Designing a minibinder against a PemK/MazF family toxin

The target is a type II toxin-antitoxin system PemK/MazF family toxin from Bacteroidota.

Target sequence: MVINQYDVALVSSEPTAGGDVRPPRPCVIISPNEMNRQVDTLVVAPMTVTSKSYPSRVPVRSNGHTGWVVLDQIRTVDRQQVSQVLGRLSQDETDEIKQVIKELFVD

Starting binder sequence: SEEEKIKKKALKLLRKLKKKGASNSDIIEMADIIVEFIIKNYSNNFLFIVEFFSEVEDLIEEVKEEQ

In silico complex, binder last:
Amino acid sequence: MVINQYDVALVSSEPTAGGDVRPPRPCVIISPNEMNRQVDTLVVAPMTVTSKSYPSRVPVRSNGHTGWVVLDQIRTVDRQQVSQVLGRLSQDETDEIKQVIKELFVD
Amino acid sequence: SEEEKIKKKALKLLRKLKKKGASNSDIIEMADIIVEFIIKNYSNNFLFIVEFFSEVEDLIEEVKEEQ
């Protein structure tokens, strides 16, 4: 399965300490393609449908729905946790993600 | 919308199972089947999938608290 930066993908969670299995969640692939092709670890940001407008969150819109990319909850996952690629964000949405990442982590 | 209709039907089914005395594990198993159906049929609408999963998770937590 080919996984590219800014794909929206289904990412399974690890089982909890109690052994409960959670349904997979849509996430945005944040890691660059060089990493995605060479390393077993990916960097992802979860998505949600409700959020306040925080500087660390990017609004997205698709098929009449709205949501947020939650860059304050960016995390690493094993490549094996990705079961399916669902789609891609728009150029405008990815440009905003890049700007927010710069503001959060580079400055 | 078609997404809203299917979401409402799915949540209603899960609540009906609870009312009929299904165990938490049976309700979770049915929820997983419905989630797989939603992923297969609505994968082009990833924000609907996010919304649906959030509502299913809320329902499962509600069911666990009641038993």
């Amino acid at each position: 399965m080919v996984i590219n930066q800014y794909d929206v993908a289904l990412v399974s969670s690890e089982p909890t300490a109690g052994g409960d299995v959670r349904p997979p969640r849509p996430c945005v692939i944040i890691s660059p393609n060089e990493m995605n092709r060479q390393v077993d670890t990916l960097v992802v940001a979860p998505m949600t449908v409700t959020s306040k407008s925080y500087p660390s969150r990017v609004p997205v819109r698709s098929n009449g729905h709205t949501g947020w990319v939650v860059l304050d909850q960016i995390r690493t996952v094993d490549r094996q946790q990705v079961s399916q690629v669902l789609g891609r964000l728009s150029q405008d949405e990815t440009d905003e993600i890049k700007q927010v990442i710069k503001e959060l982590f580079v400055d | 919308s078609e997404e809203e209709k299917i979401k409402k039907k799915a949540l209603k089914l899960l609540r009906k199972l609870k009312k009929k005395g299904a165990s938490n594990s049976d309700i979770i198993e049915m929820a997983d089947i419905i989630v797989e159906f939603i992923i297969k049929n609505y994968s082009n609408n990833f924000l609907f999938i996010v919304e649906f999963f959030s509502e299913v998770e809320d329902l499962i937590e509600e069911v666990k608290e009641e038993q």

All structures and binding outcomes here are computed, not measured.

The first trial is Val50Leu, in the binder's third helix, where valine rests against the target's Pro26, Met47, Thr48 and Val49. Is binding lost with this substitution?

Prediction: No, it's gained. Leucine meets the same residues, and its longer reach probably fills this largely nonpolar site more fully. Nearby, binder Ile49 shifts from target Pro26 to Leu86. This variant becomes the current lead.

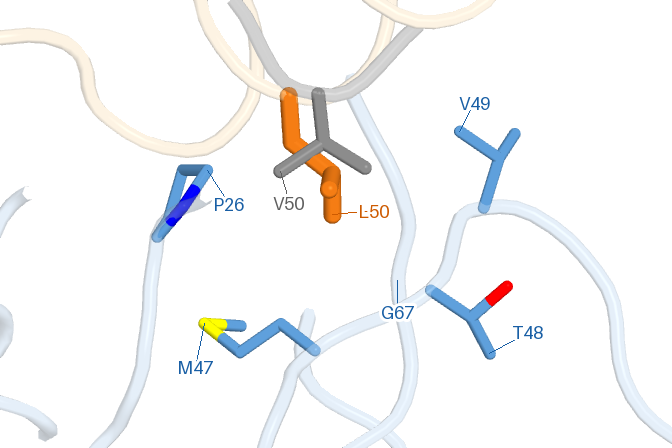
Val50Leu beside target Pro26, Met47, Thr48 and Val49, with the old side chain gray, the new one orange and the target's residues blue. Dashes in these pictures mark polar contacts in a single prediction; the description keeps to bonds found in a majority of the models.

Binder Phe46, also in the third helix, lies against the target's hydrophobic Val8, Met47, Leu86 and Leu89, while Leu50 occupies the site just described. Is Phe46Met/Leu50Tyr harmful or helpful?

Prediction: Very harmful, apparently. The model finds no reliable bound arrangement. Methionine gives up a broad, rigid ring and tyrosine may crowd the leucine's site, but the pair does not separate these effects.

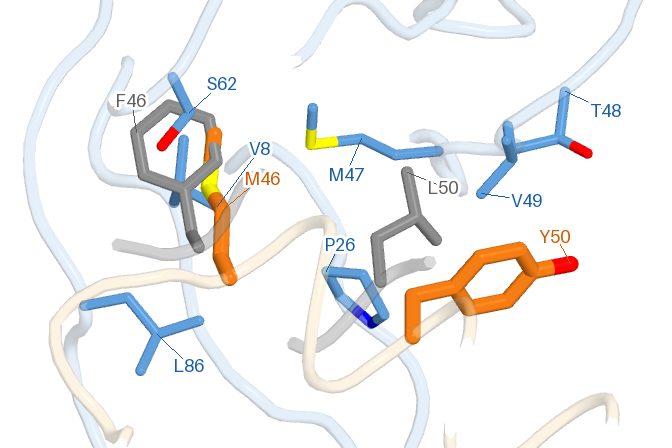
Phe46Met/Leu50Tyr with target Val8, Pro26, Met47, Val49 and Leu86.

On the same helix, binder Ile49 touches target Leu86, and Ser54 only grazes target Val49. Is the Ile49Val/Ser54Tyr variant predicted to be the better binder here?

Prediction: No, predicted worse. It cannot be placed on the target with confidence. Valine may be too short to reach, or tyrosine too bulky to fit.

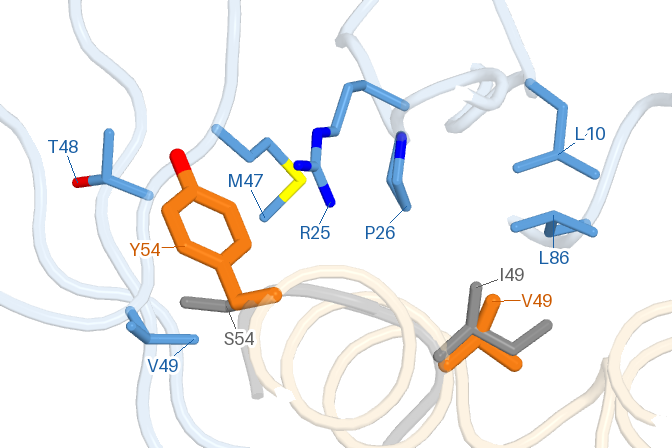
Ile49Val/Ser54Tyr with target Arg25, Val49 and Leu86.

Binder Leu50 still sits against target Pro26, Met47, Thr48 and Val49. Does binding suffer when it becomes its isomer, in Leu50Ile?

Prediction: Yes, binding declines, and the complex becomes uncertain. The two side chains are equal in size, so shape probably matters. Isoleucine, like the original valine, branches right beside the backbone, whereas leucine branches farther out.

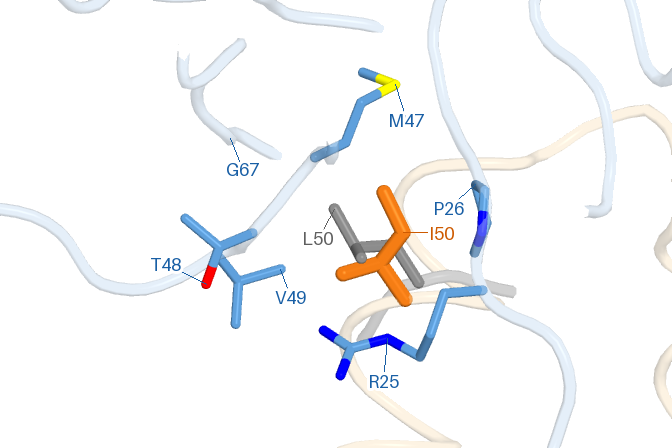
Leu50Ile with target Pro26, Met47, Thr48 and Val49.

Binder Ser43, in the loop before the third helix, brushes target Gln84 and Leu86, and binder Glu51 hydrogen-bonds to target His65. Does Ser43Trp/Glu51Ser harm or help?

Prediction: Neither, apparently. Tryptophan only skims target Gln84, Val85 and Leu86, and the new serine gives up the hydrogen bond and just reaches target Val49. A large ring seems to add little without a place to nestle, though the effects could cancel. The current lead stays.

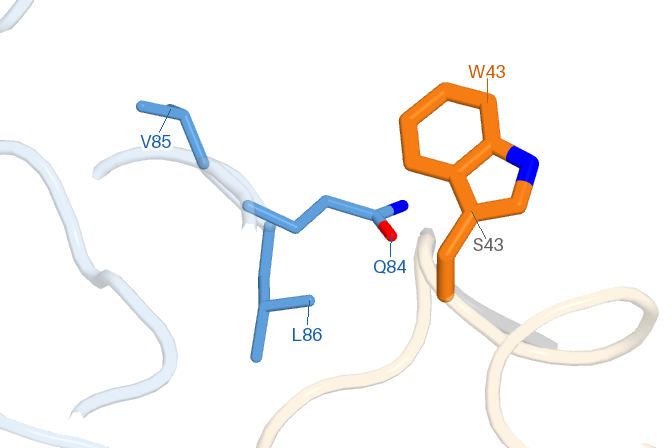
Ser43Trp with target Gln84, Val85 and Leu86.

Phe46Leu changes only the binder ring that lies against target Val8, Met47, Leu86 and Leu89. Is this variant expected to bind better?

Prediction: No, predicted far worse, with no dependable placement on the target. Leucine is also hydrophobic, so the patch probably needs the size and flat face of an aromatic ring.

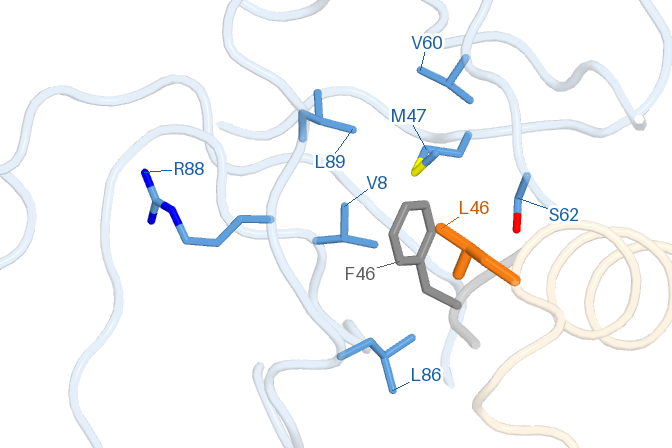
Phe46Leu with target Val8, Met47, Val60, Leu86 and Leu89.

Leu50Phe puts a ring where the binder's leucine meets target Pro26, Met47, Thr48 and Val49. Is binding lost?

Prediction: Yes, binding declines sharply, and no convincing complex forms. The site appears too tight for a ring, which would also fit the earlier tyrosine variant. Leucine fares best of the residues tried here.

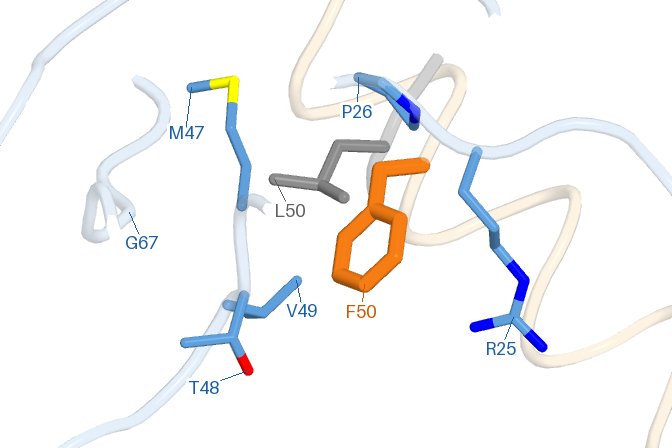
Leu50Phe with target Pro26, Met47, Thr48 and Val49.

Binder Ile39, in the second helix, contacts target Leu10, and binder Ile49 contacts target Leu86. Is Ile39Asn/Ile49Leu harmful or helpful?

Prediction: Neither, apparently. Asparagine only grazes target Leu10 and Gln84, while leucine keeps the Leu86 contact. Binder Phe53 now reaches target Leu10, perhaps making up for the lost isoleucine. Neither substitution is kept.

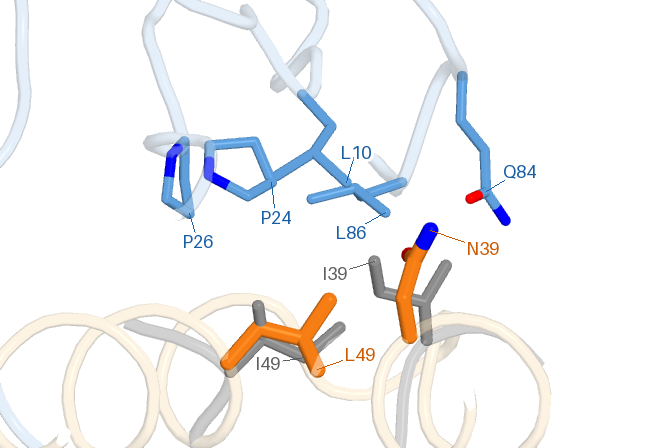
Ile39Asn/Ile49Leu with target Leu10, Gln84 and Leu86.

Binder Ala10, in the first helix, has no lasting contact with the target. Is the Ala10Leu variant predicted to be the better binder?

Prediction: Yes, predicted better. Leucine makes no lasting contact either, so the interface does not explain the gain. It may firm up the packing between the binder's own helices. Ala10Leu joins the current lead.

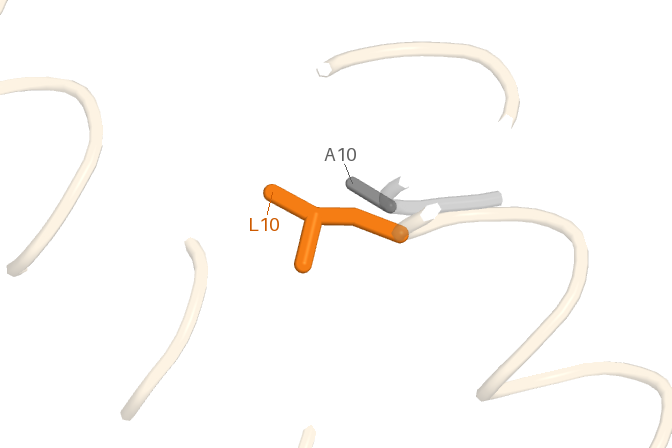
Ala10Leu, with no target residue close enough to be drawn.

Binder Phe48, in the third helix, leans on target His65. Binder Lys64, near the chain's end, forms a salt bridge with target Asp20 but also lies near the like-charged Arg22. Is binding lost with Phe48Arg/Lys64Leu?

Prediction: Yes, binding declines steeply. Arginine still touches target His65, but leucine leaves the target, and binder Val56 and Glu57 lose contact with target Pro23. The cost could come from the missing salt bridge, from a charge replacing a nonpolar ring, or from both.

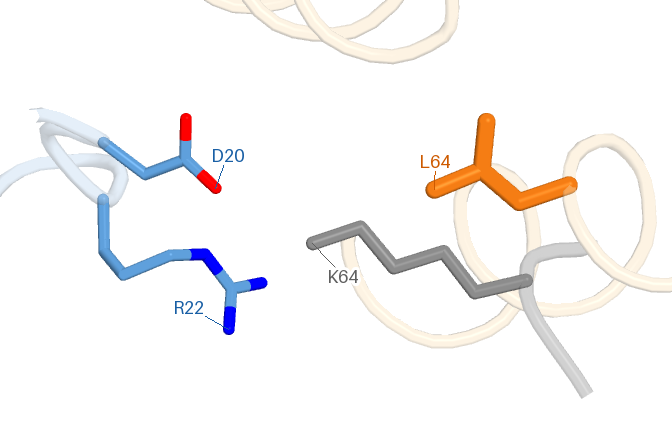
Lys64Leu with target Asp20 and Arg22.

Binder Ile34, in the second helix, makes no steady contact with the target, and Ser54 lightly touches target Val49. Does Ile34Glu/Ser54Glu harm or help?

Prediction: It helps, apparently. Binder Glu54 forms a salt bridge with target Arg25, rests against Thr48 and Val49, and hydrogen-bonds to the Val49 backbone. Glu34 stays off the interface, so Glu54 is the likelier cause, though it is not tested alone. Binder Lys64 loses its bridge to target Asp20, suggesting that this link is dispensable. Both substitutions enter the current lead.

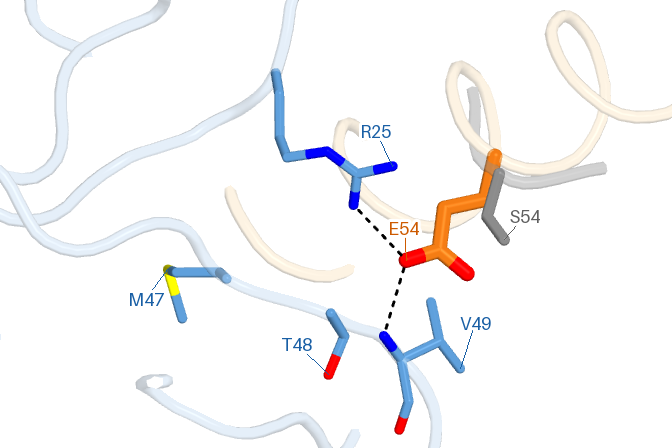
Ser54Glu with target Arg25, Thr48 and Val49.

In the current lead, the binder's loop residue Ser43 has no steady target contact, and Phe48 still lies on target His65. Is Ser43Pro/Phe48Leu expected to bind better?

Prediction: Yes, predicted better. Leucine keeps the His65 contact, so a ring seems unnecessary there. Proline stays clear of the target but may stiffen the loop. Binder Glu36 gains a hydrogen bond to target Gln84, and binder Ile39 reaches target Leu86, while binder Asn45 trades hydrogen bonds with target Ser62 for contact with Asn63. The credit cannot be divided, and both substitutions are carried forward.

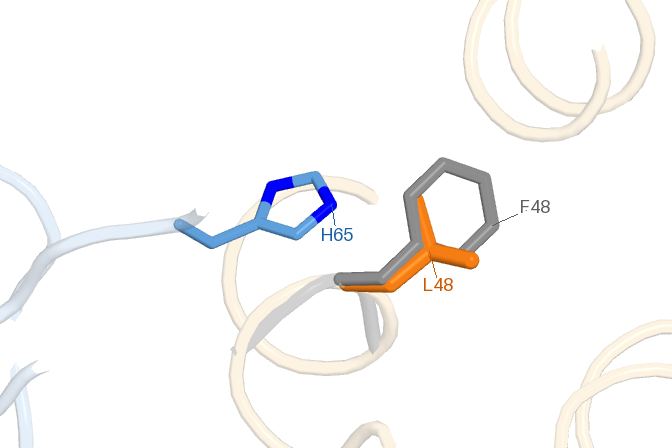
Phe48Leu with target His65.

Binder Asn45, in that loop, rests against target Asn63, and binder Ile60, late in the third helix, skims target Val21, Arg22 and Pro23. Is binding lost with Asn45Asp/Ile60Leu?

Prediction: Yes, binding declines. Aspartate hydrogen-bonds to target Asn63 and leucine settles against target Pro23, so the contacts offer no clear explanation.

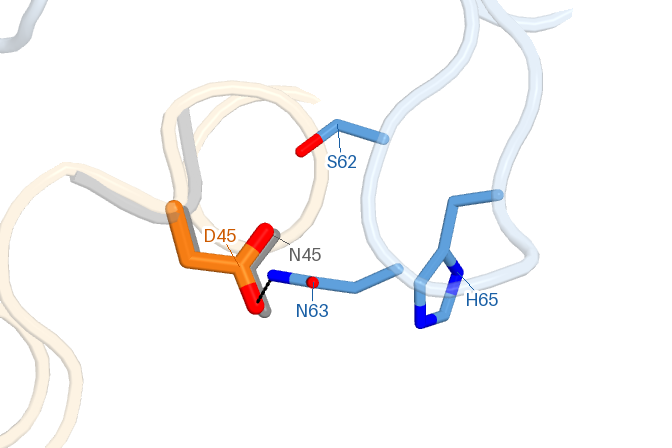
Asn45Asp with target Ser62, Asn63 and His65.

Now take Asn45Asp alone, replacing the binder's neutral amide beside target Asn63 with a negative charge. Is it harmful or helpful?

Prediction: Harmful, apparently. Aspartate now only brushes target Asn63 and Leu86. It is enough by itself to lower predicted binding, perhaps because a charge is costly to shield from water here, even when it finds a hydrogen bond.

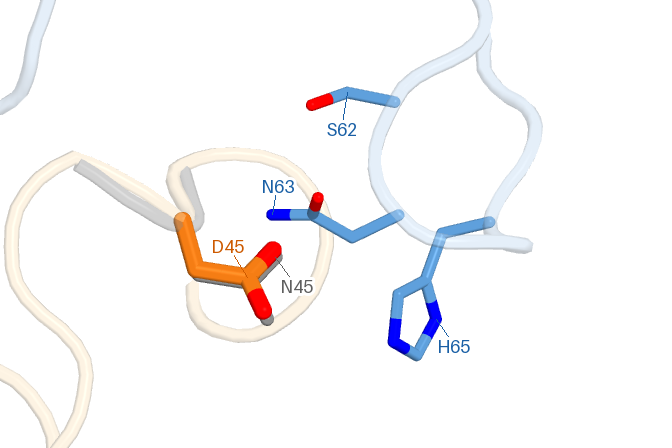
Asn45Asp alone with target Ser62, Asn63 and His65.

The binder's loop residue Asn44 grazes target Asn63, Leu86 and Gly87, while Phe46 lies among target Val8, Met47, Val60, Leu86 and Leu89. Is the Asn44Gly/Phe46Tyr variant predicted to be the better binder?

Prediction: No, predicted comparable. Glycine stays at the fringe, and tyrosine keeps most of the hydrophobic contacts, exchanging target Val60 for Ser62. Retaining the ring probably preserves the fit. The current lead is unchanged.

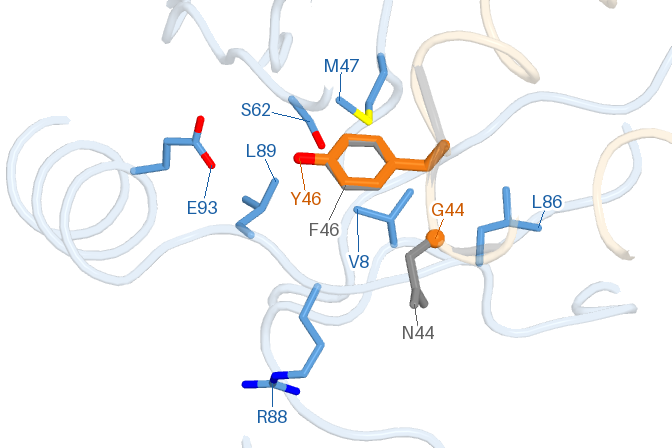
Asn44Gly/Phe46Tyr with target Val8, Met47, Ser62, Leu86 and Leu89.

Binder Asp32, in the second helix, just reaches target Pro24, and binder Ile49 lies against target Leu86. Is binding lost with Asp32Leu/Ile49Leu?

Prediction: Yes, binding declines greatly. The leucines contact target Pro24 and Leu86, but binder Glu36, Asn45 and Phe53 lose their links to target Gln84, Asn63 and Pro23, respectively. The binder may sit differently. Ile49Leu was tolerated with another partner in an earlier lead, so it cannot simply be blamed.

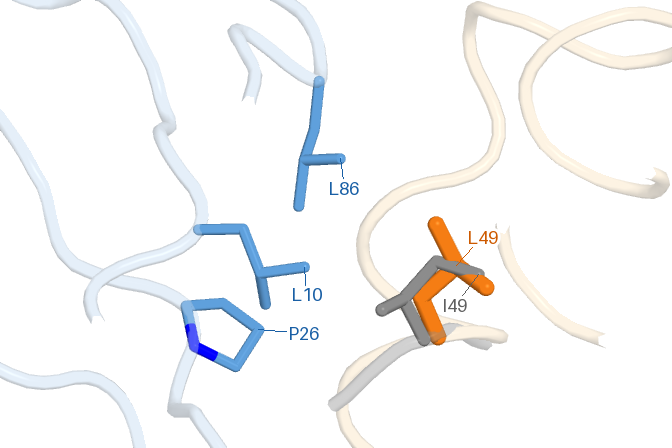
Ile49Leu with target Leu10, Pro26 and Leu86.

Binder Ile28, in the second helix, lies along target Val21, Arg22 and Pro23. Binder Glu51 touches target Val49 and hydrogen-bonds to His65. Is Ile28Val/Glu51Leu harmful or helpful?

Prediction: Harmful, apparently. Both new residues keep the same neighbors, but the hydrogen bond is gone and binder Glu54 slips off target Thr48. Serine was tolerated at binder position 51 earlier, so the lost bond may not be the whole reason. Valine's smaller surface could also matter.

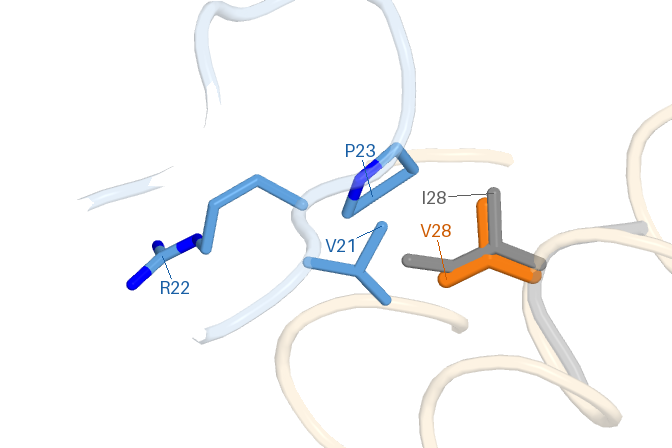
Ile28Val with target Val21, Arg22 and Pro23.

Binder Asp32 only skims target Pro24, and Phe37, on the same helix, has no lasting target contact. Is Asp32Leu/Phe37Glu expected to bind better?

Prediction: No, predicted comparable. Leucine rests on target Pro24, while glutamate stays off the interface. New hydrogen bonds to target His65 and the Leu86 backbone may offset lost ones to Gln84 and Arg22. Both leucine substitutions of the Asp32Leu/Ile49Leu pair have now been tolerated elsewhere, so their effects seem to depend on context. The current lead stays.

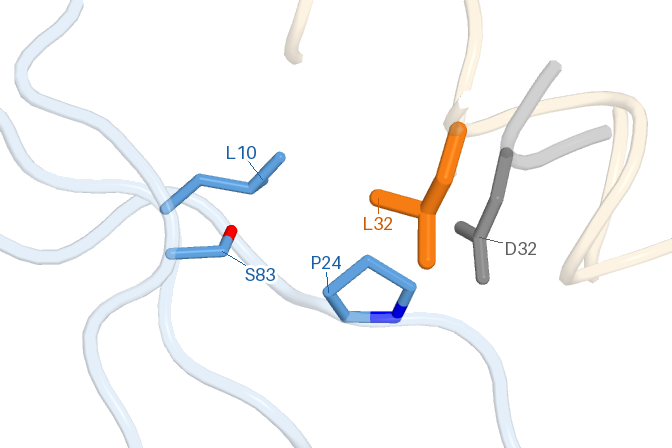
Asp32Leu with target Leu10, Pro24 and Ser83.

Phe46Tyr alone adds a hydroxyl to the binder ring that contacts target Val8, Met47, Val60, Leu86 and Leu89. Is binding lost?

Prediction: No, it's preserved. Tyrosine again exchanges target Val60 for Ser62 and keeps the rest. The ring appears to be what counts, and with no clear gain from the hydroxyl, phenylalanine stays.

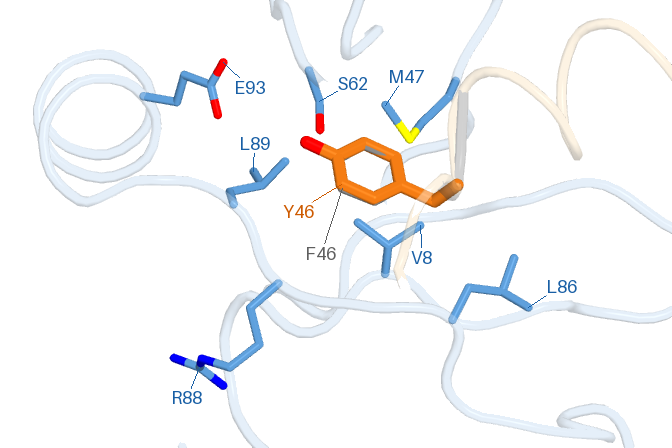
Phe46Tyr with target Val8, Met47, Ser62, Leu86 and Leu89.

The best design overall is Ala10Leu/Ile34Glu/Ser43Pro/Phe48Leu/Val50Leu/Ser54Glu. It is predicted to bind far better than the starting design, and its interface is modelled with confidence.

Final binder sequence: SEEEKIKKKLLKLLRKLKKKGASNSDIIEMADIEVEFIIKNYPNNFLLILEFFEEVEDLIEEVKEEQ

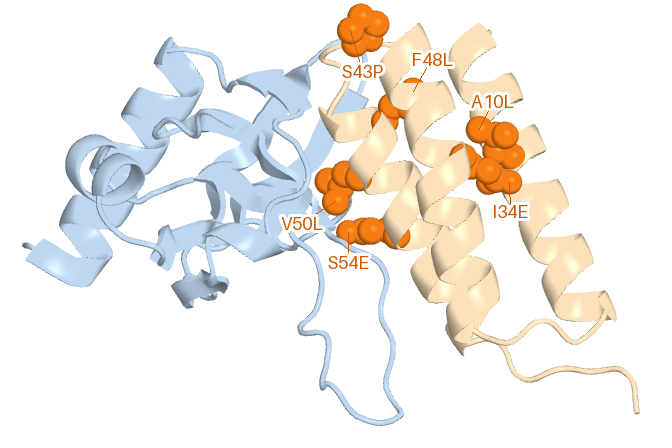
The whole final complex, with the target pale blue, the binder pale orange and the side chains that differ from the start as orange spheres.

What does this target want from a binder? The predictions favor a helix with closely fitted hydrophobic side chains: phenylalanine or tyrosine at binder position 46, against target Val8, Met47, Leu86 and Leu89, and leucine at position 50, against target Pro26, Met47, Thr48 and Val49. Binder Leu47, never varied, covers the target's Val60 to Ser62, His65 and Thr66, and nonpolar residues at binder positions 28, 48 and 49 extend the contact.

Beside this core, the favored design answers the target's arginines with acids, binder Glu54 and Glu57 pairing with Arg25 and Glu61 with Arg22. It also carries Leu10 and, as parts of pairs, Glu34 and Pro43, none of which steadily touches the target. The predictions argue against leucine at binder position 46, a ring or a branch next to the backbone at 50, and aspartate at 45. They also caution that a new contact does not by itself mean better binding.